# A helical minibinder against sigma-24

The most distinctive residue of this site is a glutamate on a target loop, an acid perched beside a largely hydrophobic stretch of helices. The target is RNA polymerase subunit sigma-24 from Intrasporangiaceae, and the binder is a 69-residue miniprotein with two helices. The structures and binding effects that follow may be plausible, but all are computed and none has been measured.

Target sequence: MLEQVTRNDRDAFGALYDRHVGAVFAHCARQLGTIQDADDLTAIVFLEAWRSRYRIRAVNGSVLPWLLVTATNVARNYRRSARRYRAALARIPAPRASPDHAEDVAAAATFEQTGRALAQALSDLRPMDRQVVSLCLIAELSYAEAAQALGISHAAVRSRLMRSRESVKAALLEAGITSSQEGPPS

Starting binder: GDDDDERRRRLRRIAMFLYEFYRRLERRFERRLRRAEEEGDEEAEEEAEFILMILRIVVYQYYELLRQL

The two are predicted to dock like this:
């Protein structure tokens, strides 16, 4: 399949899209911190993949790592362009929440603040550090596999992941969010 | 309106997909953490803990979105 995609085969590219669009979409929504625009960003990622198809490289038989690297780069450029757009939209009143309970309202507001703080912390990472986190989180790559995908040493991957951990923890602490934040009961 | 209902149903389907996607990752990293603890692999343990911190926040974010839809 990858060889056929690099030979300009449109049907092979469609199959690649179908296989990976879900993971790319999930990654894009996380990178933006919202579901809005995730479809647009996903489309841009696959347009870039088509344009660069002769450079797509598989890691352990999968092209997902390459797509995620591309998505992270495209998301950064997209956020830069959208920053002015968001400033204009911030002058428009946000939709009202209709909370069922006062305690639920407070908890929901704190968690939404946590989600935005996390998205900002991830976006503030150095570019290569963000790539390492994305590959390990979404594509579940080992240090060795991420090193291969990024063209850096195993030690560099480890170092960047550790730095990213400290940066994200520090950013969440500064935003008033504890590292022991718990999710919903299972 | 019918258009508002369709928009809401579409958003709910997307939120459910995202919740399930990150929930599956969360379960996988919980297993990796347990394995790392059993094996005494401190590096793998630290990695899994960091990734789980992220995943738990993301999973809860989409869980709350689903409750609103």
């Amino acid at each position: 399949m990858l060889e056929q995609v690099t030979r300009n085969d449109r049907d092979a590219f469609g199959a690649l899209y179908d296989r990976h669009v879900g993971a790319v979409f999930a990654h894009c929504a996380r990178q933006l911190g919202t579901i809005q625009d995730a479809d647009d960003l996903t489309a841009i990622v696959f347009l870039e993949a088509w344009r660069s198809r002769y450079r797509i490289r598989a890691v352990n038989g999968s092209v997902l790592p390459w797509l995620l690297v591309t998505a992270t780069n495209v998301a950064r450029n997209y956020r830069r362009s959208a920053r002015r757009y968001r400033a204009a939209l911030a002058r428009i009143p946000a939709p009202r929440a209709s909370p069922d309970h006062a305690e639920d309202v407070a908890a929901a507001a704190t968690f939404e603040q946590t989600g935005r703080a996390l998205a900002q912390a991830l976006s503030d990472l150095r570019p290569m550090d963000r790539q390492v986190v994305s590959l390990c989180l979404i594509a579940e790559l080992s240090y060795a596999e991420a090193a291969q995908a990024l063209g850096i040493s195993h030690a560099a991957v480890r170092s960047r992941l550790m730095r990213s951990r400290e940066s994200v923890k520090a950013a969440l602490l500064e935003a008033g969010i504890t590292s022991s934040q718990e999710g919903p009961p299972s | 309106g019918d258009d508002d209902d369709e928009r809401r149903r579409r958003l709910r389907r997307i939120a459910m997909f995202l919740y399930e996607f990150y929930r599956r990752l969360e379960r996988r990293f919980e297993r990796r953490l347990r394995r790392a603890e059993e094996e005494g692999d401190e590096e793998a343990e630290e990695e899994a803990e960091f990734i789980l911190m992220i995943l738990r926040i993301v999973v809860y974010q989409y869980y709350e979105l689903l409750r609103q839809l």

That glutamate is target E140. The binder's first helix runs from target I35, past F25 and A26, to I138 and E140. Its second helix runs from target Y143 and R158, over L161 and V168, to L118 and F111. Every replacement is made in the binder, and each mutant is compared with the current lead, initially the starting design.

## The contact faces of the two helices

The M53→L mutant is predicted to bind much more weakly. Binder M53, on the second helix, lies against target V168, K169 and L172, and with leucine there the complex has no reliable placement. Both side chains are hydrophobic, so shape may be the issue: with these particular neighbours, a branched leucine may not fit where the flexible methionine does.

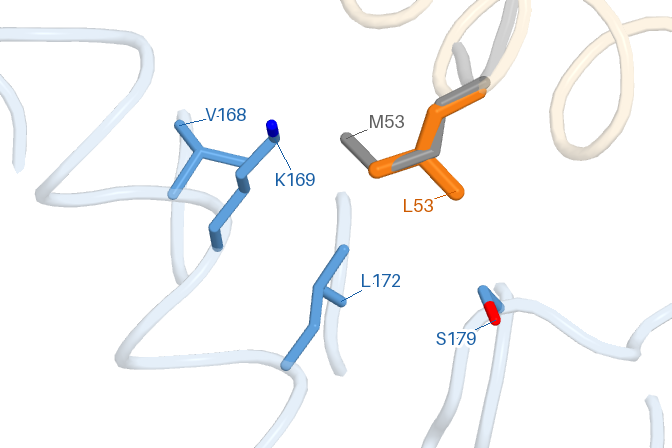
M53→L beside target V168, K169 and L172, with the old side chain gray, the new one orange and target residues blue. In every panel, a dashed line is a polar contact in that particular model; some don't hold up in repeat predictions, and the text doesn't count them.

On the first helix, Y22→A is predicted to destabilize the complex severely. The binder's tyrosine hydrogen-bonds to the backbone of target A26 and rests against A26 and I138. The mutant cannot be docked convincingly, probably because a methyl group supplies neither the ring's surface nor its hydroxyl.

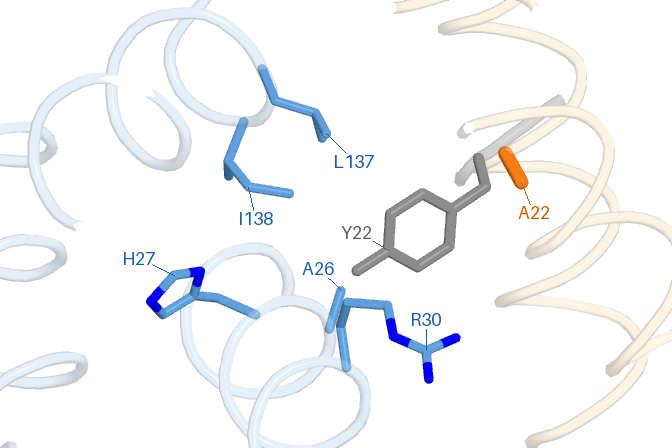
Y22→A, overlaid on the earlier pose, with target A26, H27, R30 and I138.

A15→P gives a far poorer predicted binder. Binder A15 only grazes target I35, yet the mutant's position on the target becomes uncertain. The likely cause is the backbone: proline lacks an amide hydrogen and would distort the first helix between binder I14 and L18, both of which touch the target.

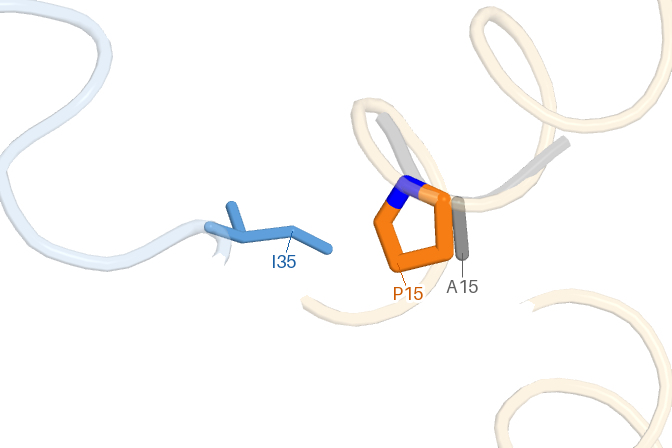
A15→P, overlaid on the earlier pose, next to target I35.

## The target's tail and the E140 loop

Y60→R is predicted to improve binding. The tyrosine, late in the second helix, leans on target G183 and P184 near the C terminus, whereas the arginine finds no lasting partner. Binder R23 also loses its hydrogen bond to target S186, and binder Y63 leaves P184, while binder E47 gains contact with target C136. Perhaps releasing the tail lets the main interface settle, though the contacts do not establish this. The mutant becomes the current lead.

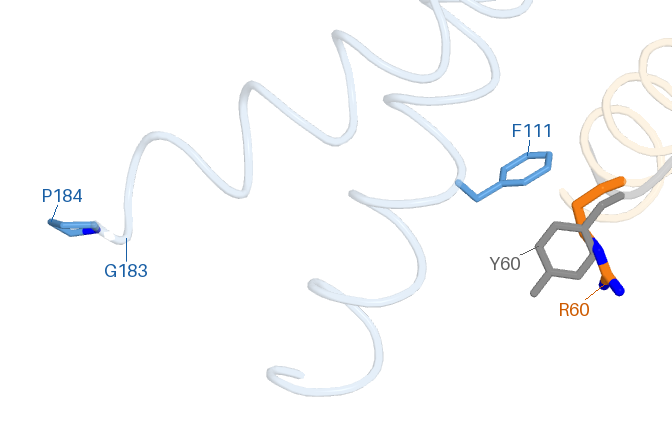
Y60→R with target F111, G183 and P184.

With R28→D, the binder is predicted to bind much more weakly. Binder R28 reaches from the first helix to form a salt bridge with target E140. Aspartate puts a short, negative side chain opposite that acid, and the likely repulsion would explain why no dependable binding mode emerges.

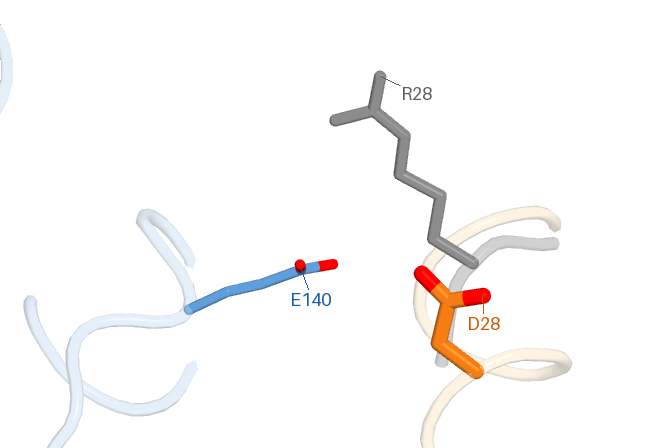
R28→D opposite target E140.

The L18→M replacement is predicted to impair binding severely. Binder L18 nestles among target F25, A26, A29 and I35, but methionine keeps only A26, and on the other helix binder I57 loses target L172. Leucine's compact fork appears to fill this hollow in a way that a linear chain does not.

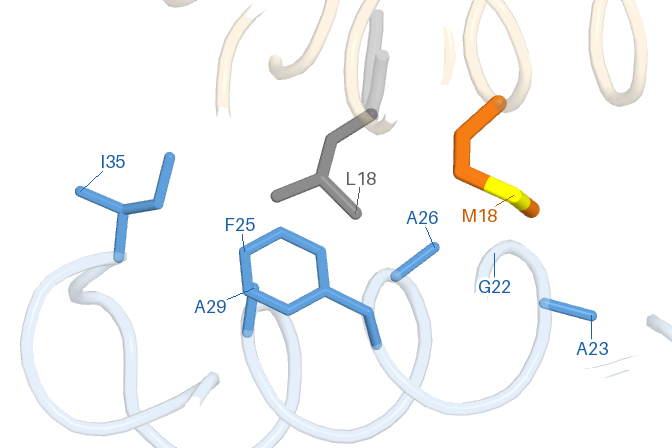
L18→M among target F25, A26, A29 and I35.

F29→I yields a poorer predicted binder. The binder's phenylalanine lies against target E140, while isoleucine makes no persistent contact. Losses spread along the interface, as binder L11, L18 and E47 part from target I35, A29 and C136, respectively. The shorter side chain probably cannot reach the loop, and that may loosen the seating of both helices.

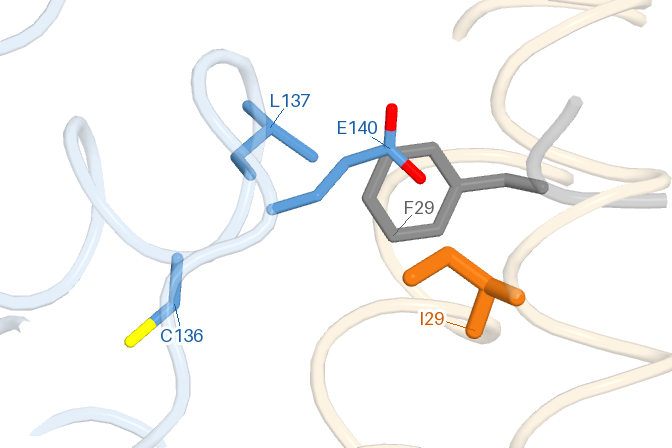
F29→I near target C136, L137 and E140.

## Around the L161 helix and the neighbouring loop

F50→L is predicted to destabilize the complex greatly. Binder F50, in the middle of the second helix, covers target L161, S164, R165 and V168. The leucine mutant has no well-defined bound position, which suggests that hydrophobicity alone is insufficient and that this patch needs the breadth of a ring.

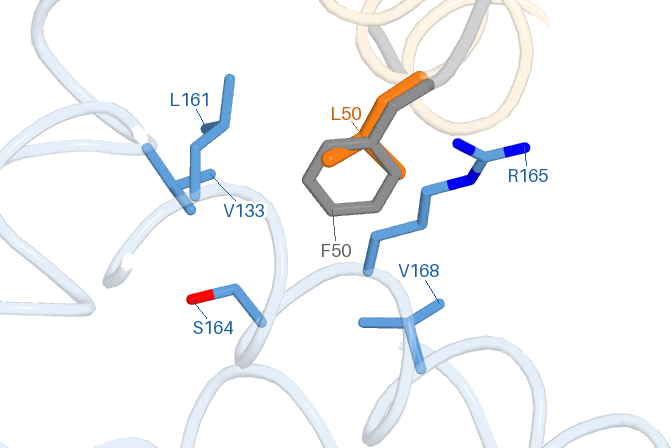
F50→L, overlaid on the earlier pose, with target L161, S164, R165 and V168.

One turn earlier, the E46→Y mutant is predicted to bind more weakly. In the current lead, binder E46 hydrogen-bonds to target Y143, pairs with R158 and touches M162. Tyrosine merely rests on target R165. Binder E43 takes up the salt bridge to R158, and binder E47 loses target C136. An acid seems better suited than a neutral ring to this arginine-rich edge.

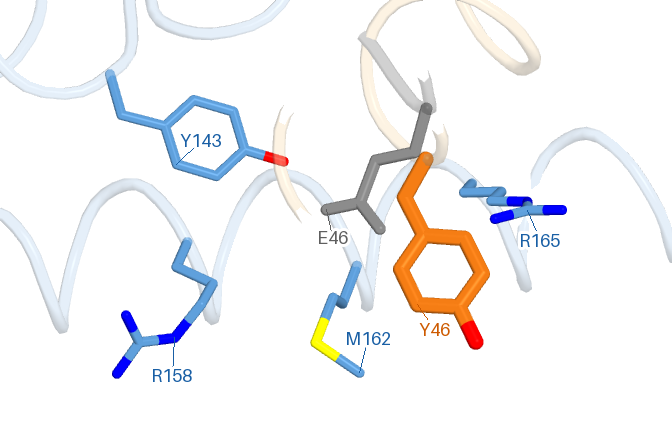
E46→Y with target Y143, R158, M162 and R165.

Together, R28→M, V58→A, Y62→F and Q68→L make a much poorer predicted binder, with no trustworthy placement. In the current lead, binder R28 pairs with target E140, V58 touches target R30, Y62 brushes target A29 and R30, and Q68 has no regular partner. Losing the positive charge at 28 is a reasonable suspect, given the aspartate result, but the blame cannot be assigned to any single replacement.

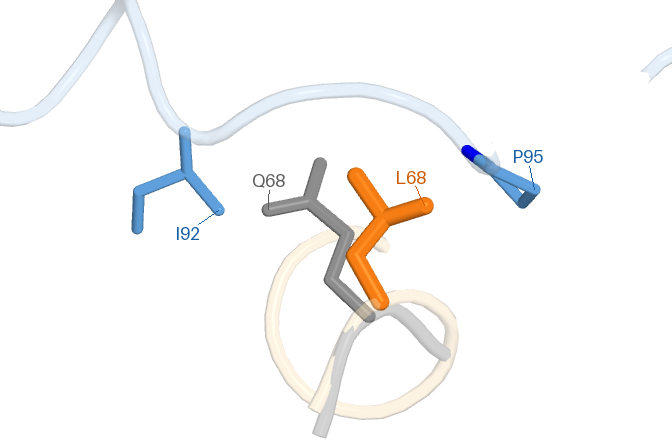
Q68→L, overlaid on the earlier pose, with target I92 and P95.

Back on the first helix, F29→Y is predicted to impair binding. Tyrosine keeps the contact with target E140 and adds a hydrogen bond to the backbone of C136, and binder R28 now also leans on E140. However, binder E46 yields its salt bridge with target R158 to binder E43, and binder E47 loses C136. The new hydrogen bond may not repay that rearrangement, or the cost of taking a hydroxyl out of water.

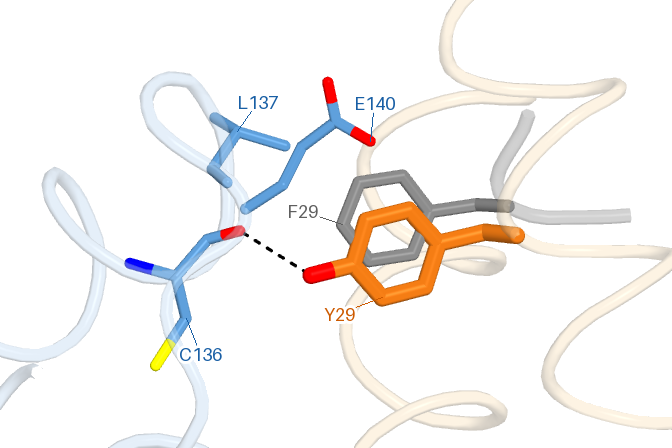
F29→Y beside target C136, L137 and E140.

The F50→E mutant is predicted to bind far more weakly. The ring that covers target L161, S164, R165 and V168 gives way to a carboxylate, and the binder no longer docks reliably. Although target R165 offers a positive charge, the patch apparently calls for broad nonpolar coverage, as the leucine mutant also suggests.

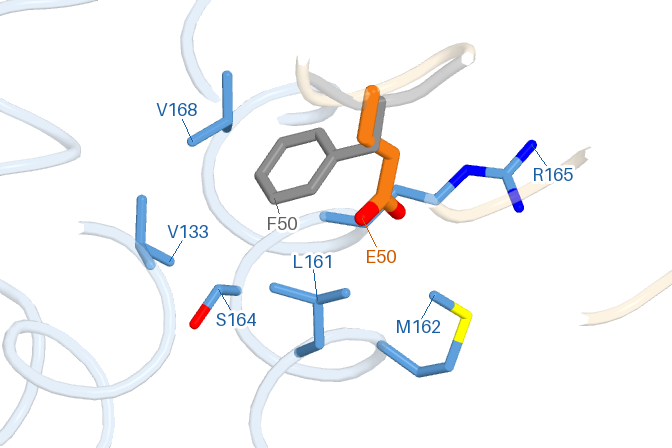
F50→E, overlaid on the earlier pose, with target L161, S164, R165 and V168.

## The R30 region and the binder's first helix

Y62→I is predicted to impair binding greatly. Binder Y62, near the end of the second helix, only skims target A29 and R30, yet the mutant's bound position is unresolved. So light a contact does not explain so large an effect; the ring may help hold the binder's own helices together.

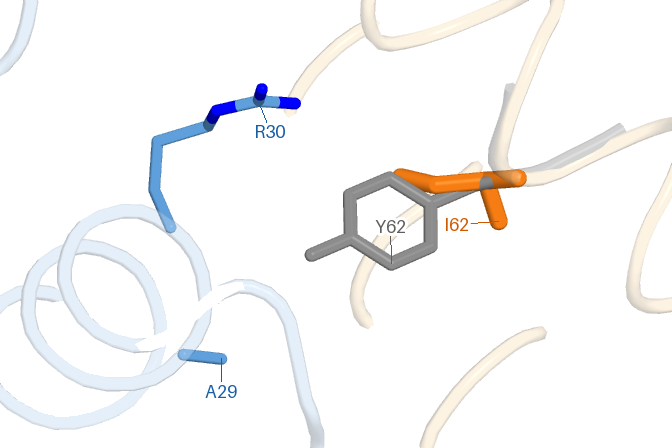
Y62→I, overlaid on the earlier pose, near target A29 and R30.

The combination of A15→Q, F21→L, E47→A and R60→V is predicted to destabilize the complex severely, and no credible arrangement is found. Before the replacements, binder F21 covers target A23, A26 and I138, and binder E47 lies against target C136, Y143 and L161. Binder A15 just reaches target I35, and R60 has no stable contact. Shrinking both 21 and 47 could strip packing from both helices, but their separate effects are unknown.

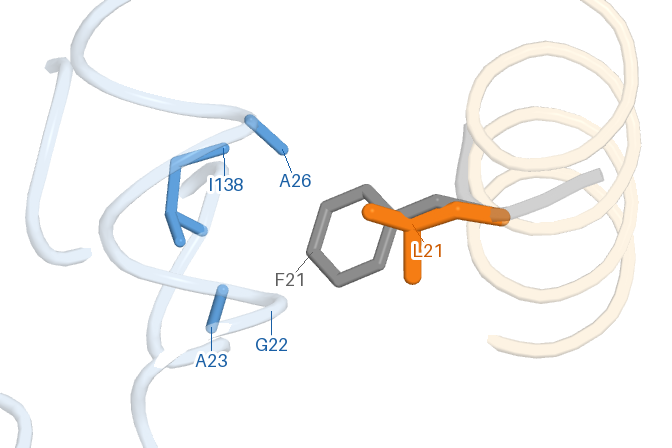
F21→L, overlaid on the earlier pose, with target G22, A23, A26 and I138.

E26→R produces a better predicted binder. Neither side chain at this first-helix position holds a contact with the target, and the only change noted at the interface is that binder L18 loses target A29. The contacts therefore leave the gain unexplained, although the charge reversal could act at long range or within the binder. This mutant takes over as the current lead.

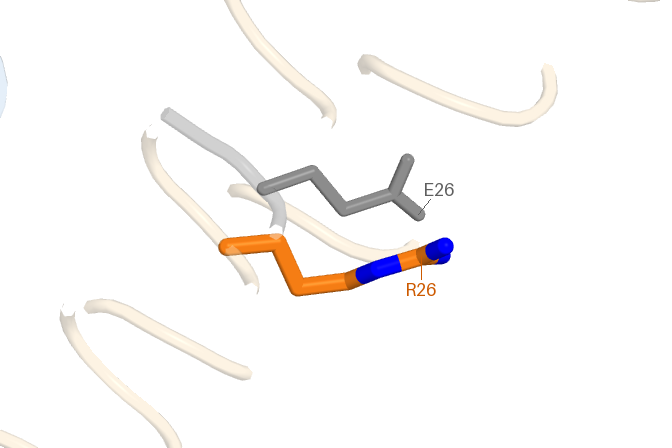
E26→R, with no target residue close enough to be drawn.

## The L137 patch and the far end of the second helix

The mutant carrying F29→W, I51→F, M53→L and V58→I is predicted to bind more tightly. Binder W29 retains target E140, and adds both packing against L137 and a hydrogen bond to its backbone. Binder F51 keeps target C136 and L137 and extends to L161. Position 53 moves from target V168 and K169 to L172, while I58 stays on target R30.

Elsewhere, binder R32 trades a hydrogen bond to the backbone of target E140 for a salt bridge with it, and binder E43 pairs with target R158. Binder F21 and Y22 leave target I138, and Y22 gains R30. The larger rings plausibly fill the space around target L137, but no replacement can be credited individually. Notably, M53→L, so damaging alone in the starting design, is accommodated in this background. All four are carried forward in the current lead.

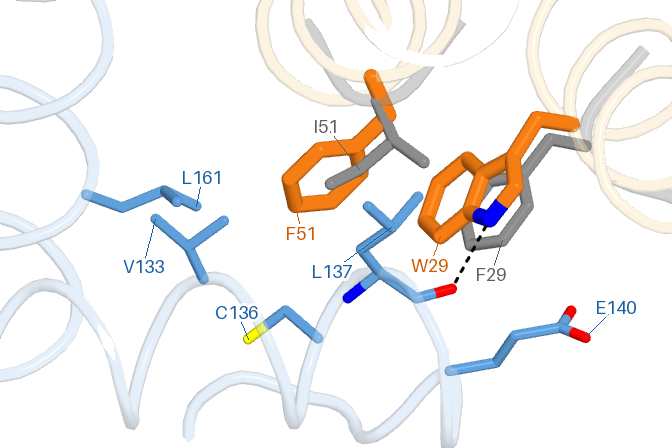
I51→F and F29→W around target C136, L137, E140 and L161.

Y63→W is predicted to leave binding essentially unchanged. The binder's tyrosine touches target P185, and tryptophan keeps no consistent contact, so this link to the tail seems to contribute little. The current lead retains Y63.

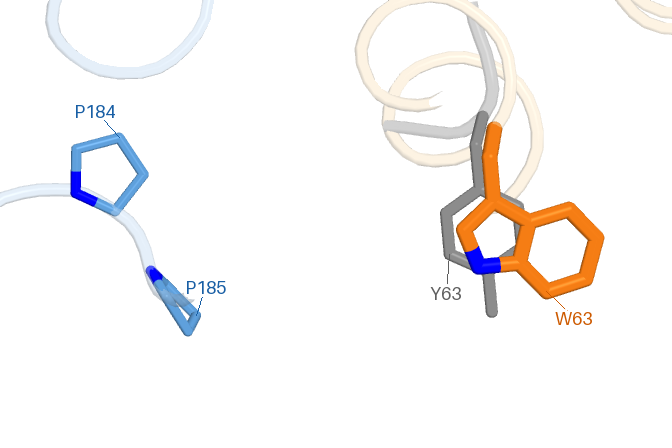
Y63→W near target P184 and P185.

Combining R10→Y, I57→Q, Q61→N and L69→E is predicted to impair binding severely. Binder position 10 goes from grazing target D39 to hydrogen-bonding with it, and position 69 remains free. Binder I57 lies on target T114, L118 and L172, whereas glutamine touches G115 and L118. Binder Q61 hydrogen-bonds to target R30 and contacts F111 and G115, all of which the shorter asparagine loses. Binder Y22 and Y62 also leave R30. The losses at 57 and 61 are the likeliest cause, though neither is tested alone.

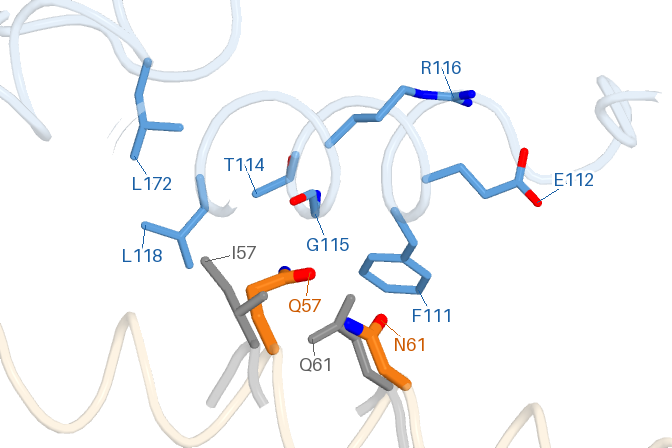
I57→Q and Q61→N with target F111, T114, G115, L118 and L172.

## What the sigma-24 surface favors

The best design overall carries E26→R, F29→W, I51→F, M53→L, V58→I and Y60→R. It is predicted to bind far more tightly than the starting design, and its interface is modelled with confidence.

Final binder: GDDDDERRRRLRRIAMFLYEFYRRLRRRWERRLRRAEEEGDEEAEEEAEFFLLILRIIVRQYYELLRQL

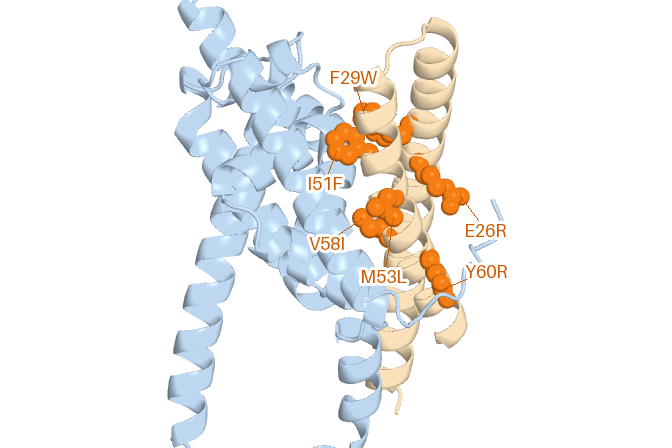
The final complex, with the target pale blue, the binder pale orange and the side chains that differ from the start as orange spheres.

The predictions favor a hydrophobic interface with carefully matched shapes. On the binder, that means leucine at 18 for the hollow by target F25 and A26, tyrosine at 22 for the A26 backbone, and phenylalanine at 50 across target L161 and V168. Tyrosine at 62 is also preferred to isoleucine. W29 and F51 around target L137 are favored as part of a set with L53 and I58. On weaker evidence, binder F21, I57 and Q61 are worth keeping.

At the edges, the predictions favor complementary charges: binder R28, joined by R32, facing target E140, and binder E46, joined by E43, facing target R165 and R158. Arginine is also favored at binder 26 and 60, without any steady contact, and the target's tail seems to offer little worth gripping.

They disfavor proline within the first helix, an acid opposite target E140, and smaller side chains in place of the binder's interface rings. An extra hydrogen bond is no guarantee of tighter predicted binding, and even a conservative hydrophobic replacement needs to be judged together with its neighbours.